Side-chain changes in an antibody Fv against a Dabb family protein

The target is a Dabb family protein from Gemmatimonas sp.: MPMLVHAVYFWLRPDLSDDERASFESNLKALSAIPSQGCYIGTPASTDRPVIDRTYTWALVLLFRDMAEHDAYQVHPAHQQFVAQNKSRWSRVQIYDSE

The starting Fv, with heavy (H:) and light (L:) chains each numbered sequentially: VH: QVQLVQSGAEVKKPGASVKVSCKAFGYTFTDHGMHWVRQAPGQGLEWVGWISDDGDITRYAQKFQGRVTMTRDTSISTAYMELSRLRSDDTAVYYCAREKFTGPGQLDSWGQGTMVTVSS VL: DIQMTQSPSSVSASVGDRVTIACQASQYLDLYLNWYQQRPGKAPQLLIYKASNLQSGVPSRFSGSGSGTDFTLTINSLQPEDFATYYCQQDLSYPETFGGGTKLEIK

A model of the two together, with the target as the first chain:
């Protein structure tokens, strides 16, 4: 080991409709079906300290065994469809990879 | 062979509008989004915007927001970019470019470019 | 917006040389980085997509590497037709942005 931790934070465009926001959530959650060692999806927690950035809309945290599993995830049809359906819906994406 | 053929060069005065066309050949037009990228003389590439494969969604760079409109006519496989309230710093070659796959902006086919000159 | 910084802005090299061009993003891109070649007077052409994948028809002397914020385009055994300007581009989020370009001149 090390395991690759792939953490992605999405800021959704403020002009999205309620239906578009619901669609993003549903599409994001569908990514959990793609093979990985763990998949977390959430929104900012209620923790309230100055150092805590609560400005993102959704978080996706994935655990991969290695870079090969990460690369397989990236080309998976469900991931490609997620990007196709949702790239126009976010205004910012921040990614942190660690191992 | 994928080919994108753009309309001819335009000379415009400040304050006018220009509409550039981009006719697509050799692929299923409705399967690919279209990007527009410009290049001022002697300068680099600048992204202008994108229109989705079905034409329902557009995204524009902030500096063009309110002045640019991108449309497409699927019956003639043609995309359009209209830029209004032209100023001298809009002088550039404007390219249409299709995305390789829906979503990512991997621009695998480009038009020949359309020179738009804005001069008083 | 994600800023893309290319270096060097220009480079002179001889036929047969190995040339590297760097691209740095203002934020982490993972693999969402593409490279283009623009010959004088022509439209850009896609060379490399998703950091390291060769576009169809691109000679194998071209390669891309890197991830995250630091990316490299490498041309092994430079040929006369490689005289051009090269651009990196991020496609992670709109607006998509390009590097300032690197002009490759043959000595």
């Amino acid at each position: 080991m090390p395991m690759l931790v792939h953490a992605v934070y999405f800021w959704l465009r403020p002009d999205l409709s309620d239906d578009e926001r619901a669609s993003f959530e549903s599409n994001l959650k569908a990514l959990s079906a793609i093979p990985s060692q763990g998949c977390y999806i959430g929104t900012p927690a209620s923790t309230d300290r100055p150092v805590i950035d609560r400005t993102y809309t959704w978080a996706l945290v994935l655990l991969f065994r290695d870079m090969a599993e990460h690369d397989a995830y990236q080309v998976h049809p469900a991931h490609q469809q997620f990007v196709a359906q949702n790239k126009s819906r976010w205004s910012r994406v921040q990614i942190y990879d660690s191992e | 062979q994928v080919q994108l053929v753009q309309s001819g060069a335009e000379v415009k005065k400040p304050g006018a509008s220009v509409k550039v066309s981009c006719k697509a050949f050799g692929y299923t037009f409705t399967d690919h989004g279209m990007h527009w990228v410009r290049q001022a003389p002697g300068q680099g590439l600048e992204w202008v915007g994108w229109i989705s494969d079905d034409g329902d969604i557009t995204r524009y760079a902030q500096k063009f927001q309110g002045r640019v409109t991108m449309t497409r006519d699927t019956s003639i496989s043609t995309a359009y970019m209209e830029l209004s309230r032209l100023r001298s710093d809009d002088t550039a070659v404007y390219y249409c470019a299709r995305e390789k796959f829906t979503g990512p902006g991997q621009l695998d086919s480009w038009g020949q470019g359309t020179m738009v000159t804005v001069s008083s | 917006d994600i800023q893309m910084t290319q270096s060097p802005s220009s480079v002179s090299a001889s036929v047969g040389d190995r040339v590297t061009i760097a691209c740095q993003a203002s934020q982490y891109l993972d693999l969402y980085l593409n490279w283009y070649q623009q010959r004088p007077g022509k439209a850009p052409q896609l060379l490399i997509y998703k950091a390291s994948n060769l576009q169809s028809g691109v000679p194998s002397r071209f390669s891309g590497s890197g991830s995250g914020t630091d990316f490299t385009l490498t041309i092994n055994s430079l040929q006369p037709e490689d005289f051009a300007t090269y651009y990196c581009q991020q496609d992670l989020s709109y607006p998509e942005t390009f590097g300032g370009g690197t002009k490759l001149e043959i000595k």

All structures here, and every shift in binding up or down, are computed predictions that have not been checked by measurement.

Q: L:Asp30, in CDR-L1, hydrogen-bonds to target His70 and Gln74 but lies near the like charge of target Asp97. What does L:p.Asp30Thr do?

A: The design ranks lower than the start, so Asp stays. No reliable bound arrangement emerges for the variant, which leaves the cause open. Any relief from removing the negative charge appears to be outweighed.

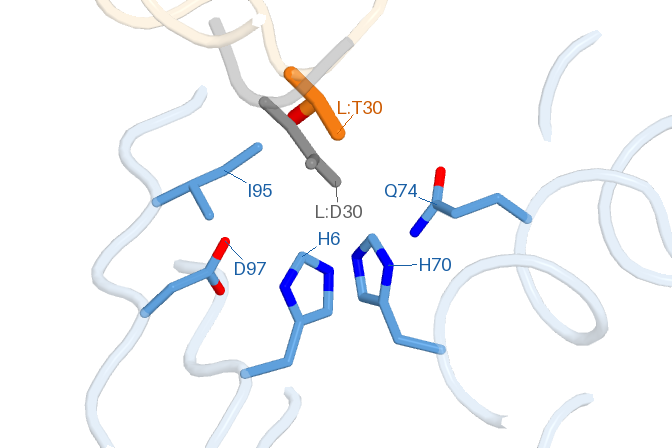
L:p.Asp30Thr, with the old side chain in gray, the new one in orange, and target His6, His70, Gln74, Ile95 and Asp97 in blue. Dashes in these pictures mark polar contacts in a single prediction; the text counts only contacts that most of the models share.

Q: In CDR-H3, H:Gly103 makes a backbone hydrogen bond to target Lys87. How does H:p.Gly103Ser fare?

A: It ranks higher and becomes the best design so far. The serine has no stable contact with the target, but its neighbours trade roles: H:Pro104 now rests against target Ala84 and Lys87, while H:Thr102 eases away from that alanine. Serine permits fewer backbone shapes than glycine, so it may steer the loop into a better fit.

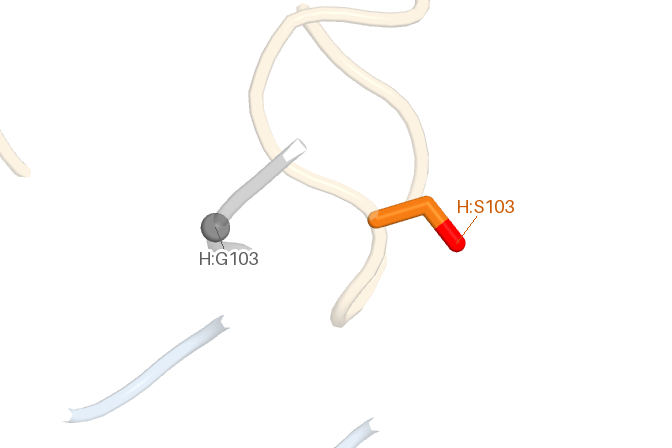
H:p.Gly103Ser, with the old binder laid onto the new pose and no target residue close enough to draw.

Q: The backbone of L:Asp91, in CDR-L3, hydrogen-bonds to target Lys87. What follows from L:p.Asp91Asn?

A: The change is predicted to be severely damaging and is dropped. The complex is too uncertain to read contacts from. Since Asn is close to Asp in size but neutral, the charge may matter, either near the lysine or in shaping the loop.

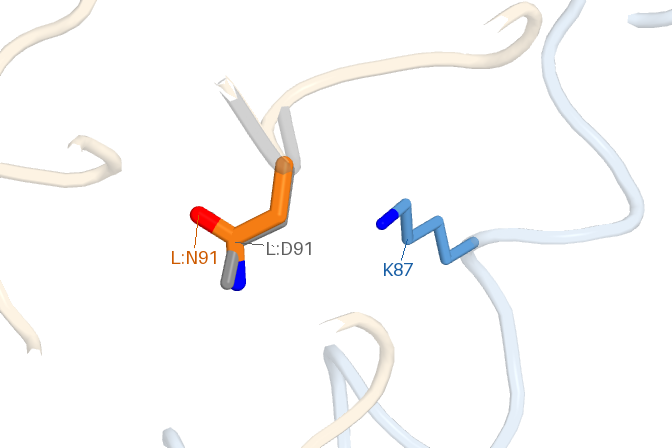
L:p.Asp91Asn beside target Lys87.

Q: H:Thr102, in CDR-H3, now only grazes Gln80 and Ala84 on a helical stretch of the target. Where does H:p.Thr102Val rank?

A: About level with the best design so far, so it is tolerated but not kept. Valine settles against target Gln81, while L:Asp30 loses its hydrogen bond to target His70. A nonpolar side chain of threonine's size seems to bring no net gain.

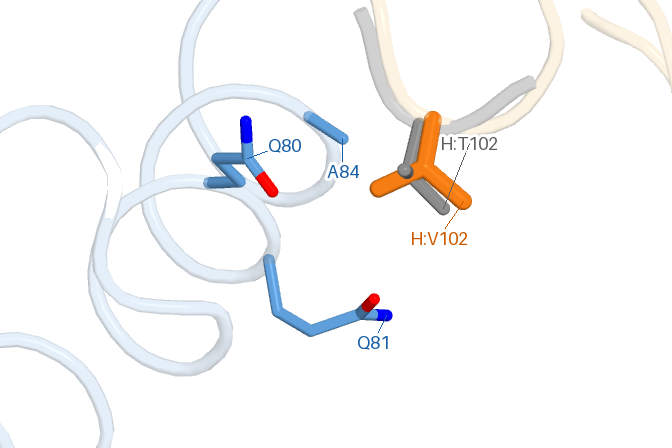
H:p.Thr102Val with target Gln80, Gln81 and Ala84.

Q: From the same H:Thr102, loosely touching target Gln80 and Ala84, what does H:p.Thr102Leu bring?

A: This design ranks higher and is carried forward. Leucine packs against target Ala84, and the bond from L:Asp30 to target His70 is again lost. The comparison with valine suggests that reach matters: the longer nonpolar side chain can cover alanine's small methyl group.

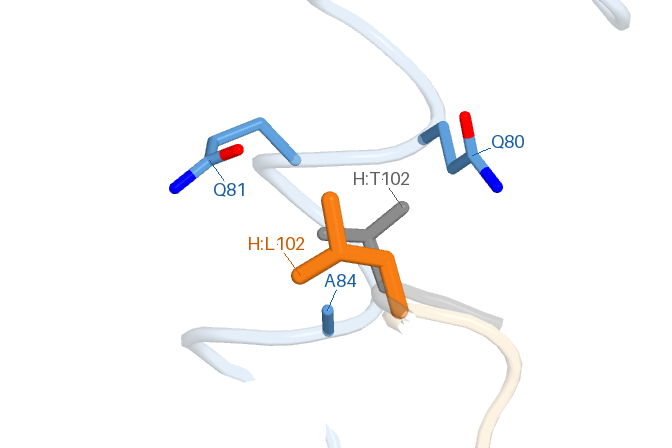
H:p.Thr102Leu with target Gln80, Gln81 and Ala84.

Q: H:Pro104, in CDR-H3, lies against target Ala84 and Lys87. What happens with H:p.Pro104Gln?

A: The design ranks far lower, and proline stays. Glutamine still touches both residues, hydrogen-bonds to the backbone of target Ala84, and bonds through its own backbone to target Lys87. These contacts do not explain the fall. Proline's ring probably holds the loop in a shape worth more than the added bonds.

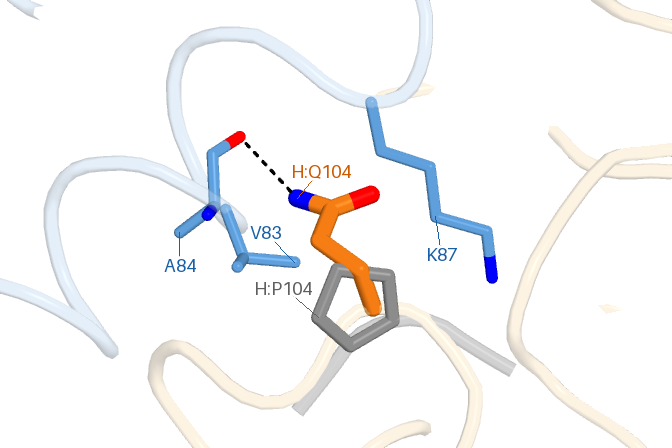
H:p.Pro104Gln with target Val83, Ala84 and Lys87.

Q: L:Tyr28, in CDR-L1, covers target Ile95 and Asp97 on a strand and hydrogen-bonds to that aspartate. How does L:p.Tyr28Arg compare?

A: It is predicted to be strongly damaging and is set aside. Arginine merely brushes target Gln94 and Ile95, forming no salt bridge with target Asp97. Tyrosine likely suits this patch because it offers both a ring for the isoleucine and a hydroxyl for the acid.

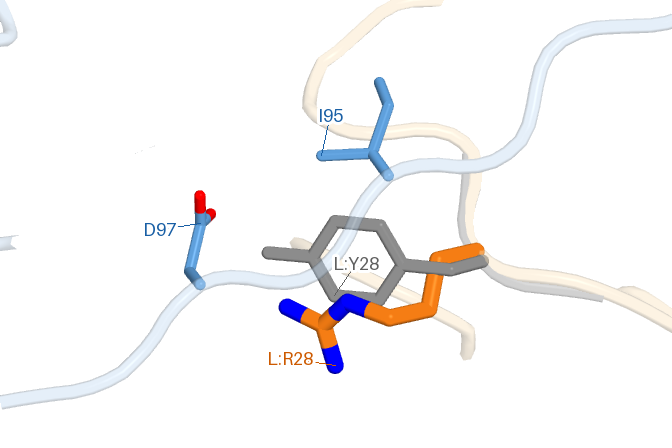
L:p.Tyr28Arg with target Ile95 and Asp97.

Q: H:Gly105, in CDR-H3, makes only glancing contact with target Lys87. What is the effect of H:p.Gly105Tyr?

A: The variant ranks much lower, so glycine remains. It cannot be placed on the target with any certainty. The loop may have little room for a side chain here, or may need a backbone shape that glycine adopts easily.

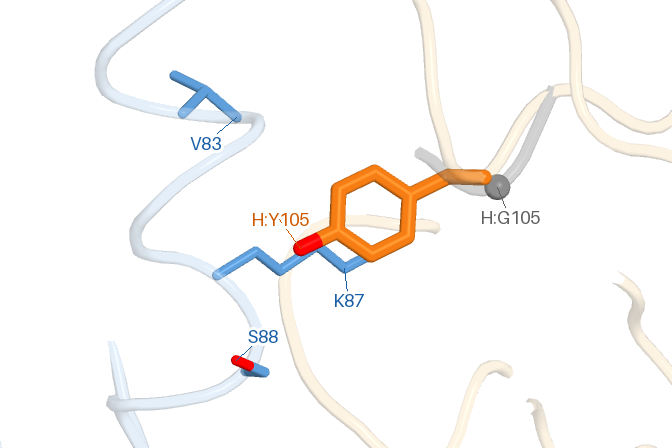
H:p.Gly105Tyr laid onto the earlier design's pose, with target Val83, Lys87 and Ser88.

Q: In the best design so far, L:Asp30 leans on target Ile95 and is still near target Asp97. What does L:p.Asp30Thr do in this setting?

A: Again it ranks lower and is not kept. Threonine makes only faint contact with target His6, His70, Gln74 and Ile95. Aspartate is favored even without its earlier hydrogen bonds, so its overall fit may matter more than any particular bond.

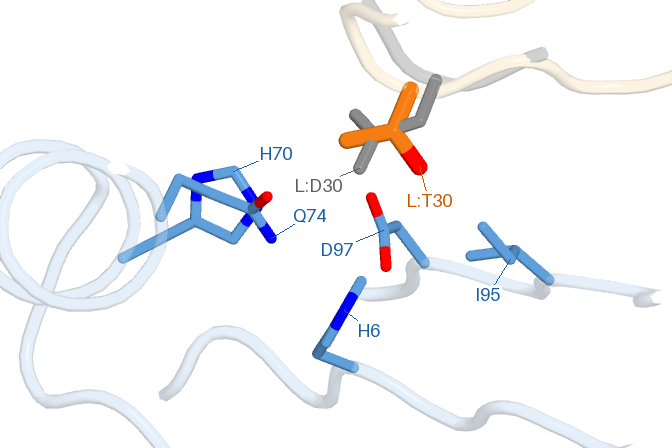
L:p.Asp30Thr among target His6, His70, Gln74, Ile95 and Asp97.

Q: H:Arg59, in CDR-H2, lies against target Arg13 despite their like charges. It also contacts target Ser88 and hydrogen-bonds to its backbone. What comes of H:p.Arg59Gly?

A: A large drop in rank, and arginine is retained. The prediction gives no dependable picture of the complex. Removing the side chain ends any repulsion, but presumably gives up packing and hydrogen bonding that count for more.

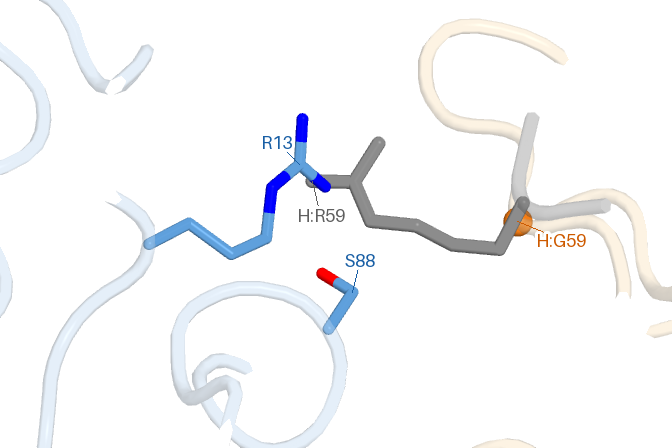
H:p.Arg59Gly with target Arg13 and Ser88.

Q: L:Ser93, in CDR-L3, lightly touches target Lys87, Trp90 and Ser91. How does L:p.Ser93Val turn out?

A: It is predicted to be advantageous and joins the best design so far. The contacts remain light but extend to target Arg92 and Val93, which is only a partial explanation. Valine may add useful nonpolar surface beside the target strand, or its branched shape may steady the loop.

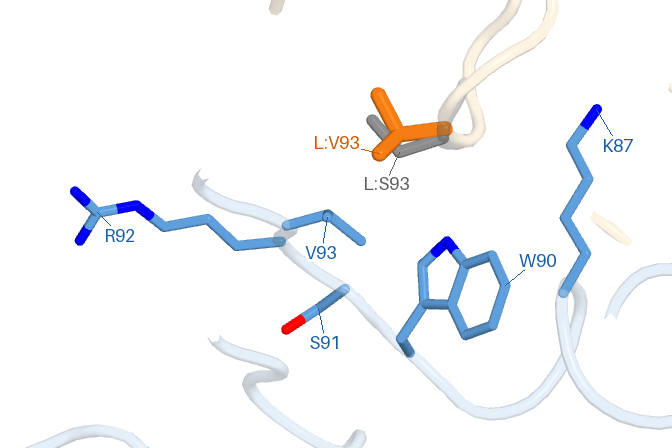
L:p.Ser93Val with target Lys87, Trp90, Ser91, Arg92 and Val93.

Q: H:Ser103, in CDR-H3, has no lasting contact with the target at this point. What does H:p.Ser103Gly, a return to the starting residue, do?

A: The design ranks far lower, so serine stays. Glycine regains its backbone hydrogen bond to target Lys87, and L:Val93 closes onto target Val93, but H:Pro104 loses its packing against target Ala84 and Lys87. The swap in both directions thus suggests that serine helps by positioning the neighbouring proline.

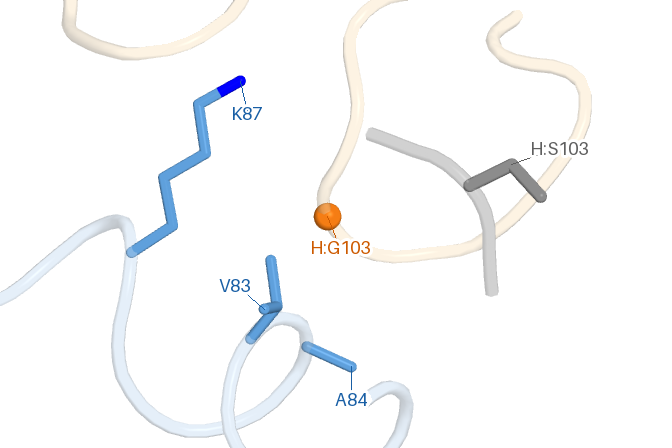
H:p.Ser103Gly, with the old binder laid onto the new pose, near target Val83, Ala84 and Lys87.

Q: L:Glu96, in CDR-L3, forms a salt bridge with target Lys87. Where does L:p.Glu96Asp land?

A: It ranks higher and is carried forward. The salt bridge persists, so the contacts show no obvious cause. Aspartate is a methylene shorter, and may hold the lysine at a better distance or give up less freedom in doing so.

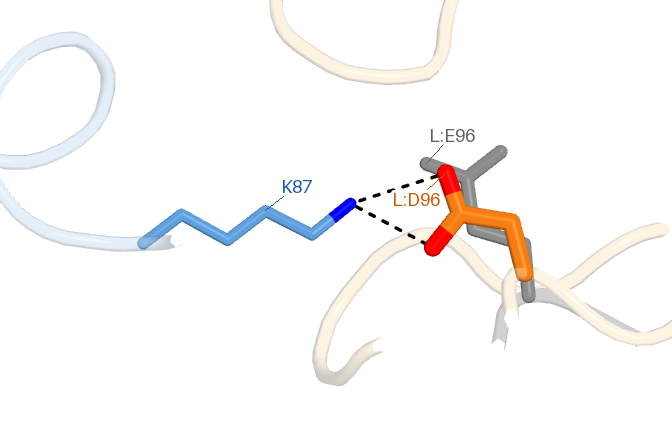
L:p.Glu96Asp beside target Lys87.

Q: L:Ser52, in CDR-L2, makes no consistent contact with the target. What is predicted for L:p.Ser52Arg?

A: The change is tolerated, with the rank essentially unmoved, and it is not adopted. Arginine finds no steady partner either, so the position probably lies too far from the target for its charge to matter.

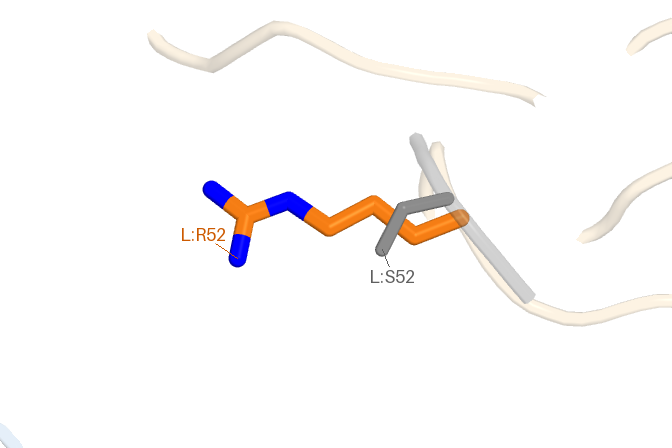
L:p.Ser52Arg, with no target residue near enough to show.

Q: H:Arg59 still packs against target Arg13 and Ser88 and bonds to the serine's backbone. How does H:p.Arg59Asn fare?

A: It ranks lower and is discarded. Asparagine only skims target Arg13, and the contact with target Ser88 is gone. Although neutral and able to hydrogen-bond, it seems too short to span the gap.

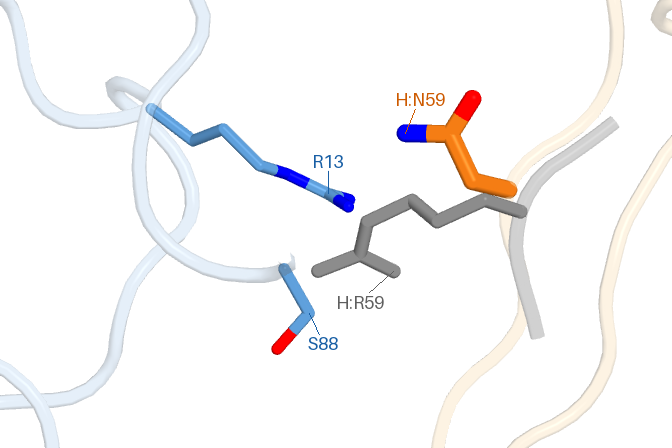
H:p.Arg59Asn with target Arg13 and Ser88.

Q: H:Gly105, in CDR-H3, has no firm target contact in the best design so far. What results from H:p.Gly105Glu?

A: The change is predicted to be highly damaging, and glycine is kept. Glutamate packs against target Lys87 and forms a salt bridge with it, and L:Asp30 regains hydrogen bonds to target His70 and Gln74. The rest of CDR-H3 loosens, however. By now H:Leu102 rests on target Gln80 and H:Ser103 hydrogen-bonds to it, and these contacts vanish along with that of H:Pro104 on target Lys87. As with tyrosine, a side chain here probably disturbs the loop.

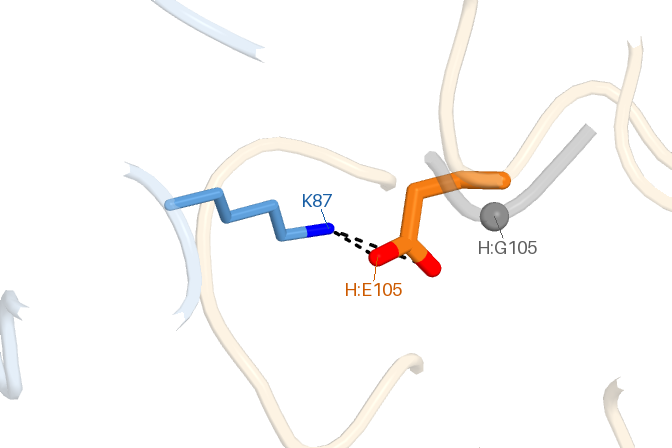
H:p.Gly105Glu beside target Lys87.

Q: With H:Arg59 reaching target Arg13 and Ser88 as before, what does H:p.Arg59Gln do?

A: The design ranks lower, leaving arginine in place. Glutamine barely reaches either residue and lacks the backbone hydrogen bond, while H:Leu102 slips off target Gln80. Together, Gly, Asn and Gln suggest that arginine's length and bonding tip outweigh the nearby positive charge.

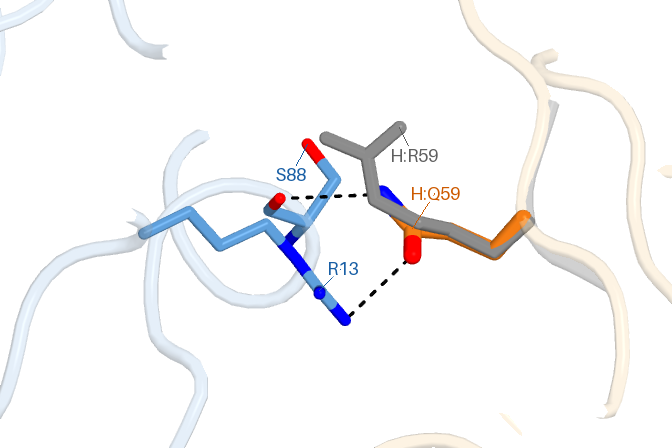
H:p.Arg59Gln with target Arg13 and Ser88.

Q: H:Phe101, in CDR-H3, just brushes target Gln80. How does H:p.Phe101Tyr compare?

A: It ranks about the same, and phenylalanine stays. Tyrosine touches target Gln80 just as lightly, so its hydroxyl appears to find nothing useful to bond with.

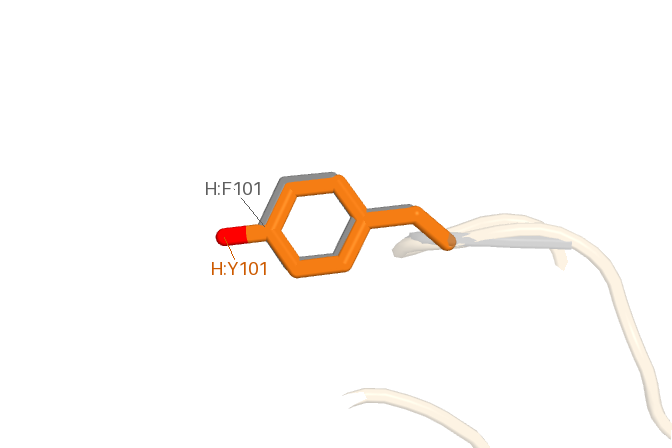
H:p.Phe101Tyr, with no target residue close enough to draw.

The best design overall is H:p.Thr102Leu/H:p.Gly103Ser/L:p.Ser93Val/L:p.Glu96Asp. It ranks far higher than the start, and its interface is predicted with confidence.

Its sequence: VH: QVQLVQSGAEVKKPGASVKVSCKAFGYTFTDHGMHWVRQAPGQGLEWVGWISDDGDITRYAQKFQGRVTMTRDTSISTAYMELSRLRSDDTAVYYCAREKFLSPGQLDSWGQGTMVTVSS VL: DIQMTQSPSSVSASVGDRVTIACQASQYLDLYLNWYQQRPGKAPQLLIYKASNLQSGVPSRFSGSGSGTDFTLTINSLQPEDFATYYCQQDLVYPDTFGGGTKLEIK

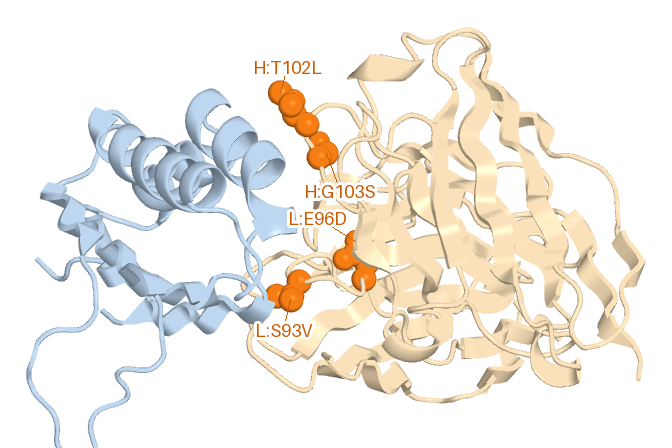
The whole final complex, with the target in pale blue, the binder in pale orange and the side chains that differ from the start as orange spheres.

The predictions favor a binder built around target Lys87 and the helical surface beside it. The lysine takes a salt bridge from an acid, with L:Asp96 preferred to Glu, and a backbone bond from L:Asp91, where Asn is a poor substitute. In CDR-H3, the long nonpolar H:Leu102 covers target Gln80 and Ala84, H:Ser103 bonds to that glutamine, and the rigid H:Pro104 lies on target Ala84 and Lys87, followed by the compact H:Gly105.

Target Ser88 is met by the long H:Arg59 and by the rings of H:Trp50 and L:Tyr94. Along the target strand, the predictions favor aromatic L:Tyr28 at Ile95 and Asp97, L:Asp30 over Thr nearby, and nonpolar L:Val93, which in the final model packs against target Val93. L:Gln27 and L:Leu92 also hold that valine, though like H:Trp50 and L:Tyr94 they were never varied.

The changes predicted to be damaging are those that loosen CDR-H3, add bulk at H:Gly105, trade the ring of L:Tyr28 for a charge, or replace L:Asp91, H:Arg59 or L:Asp30 with the neutral residues tried. On this target, a nearby like charge is not enough reason to replace a residue, and a new hydrogen bond or salt bridge is not expected to pay for disturbed loop packing.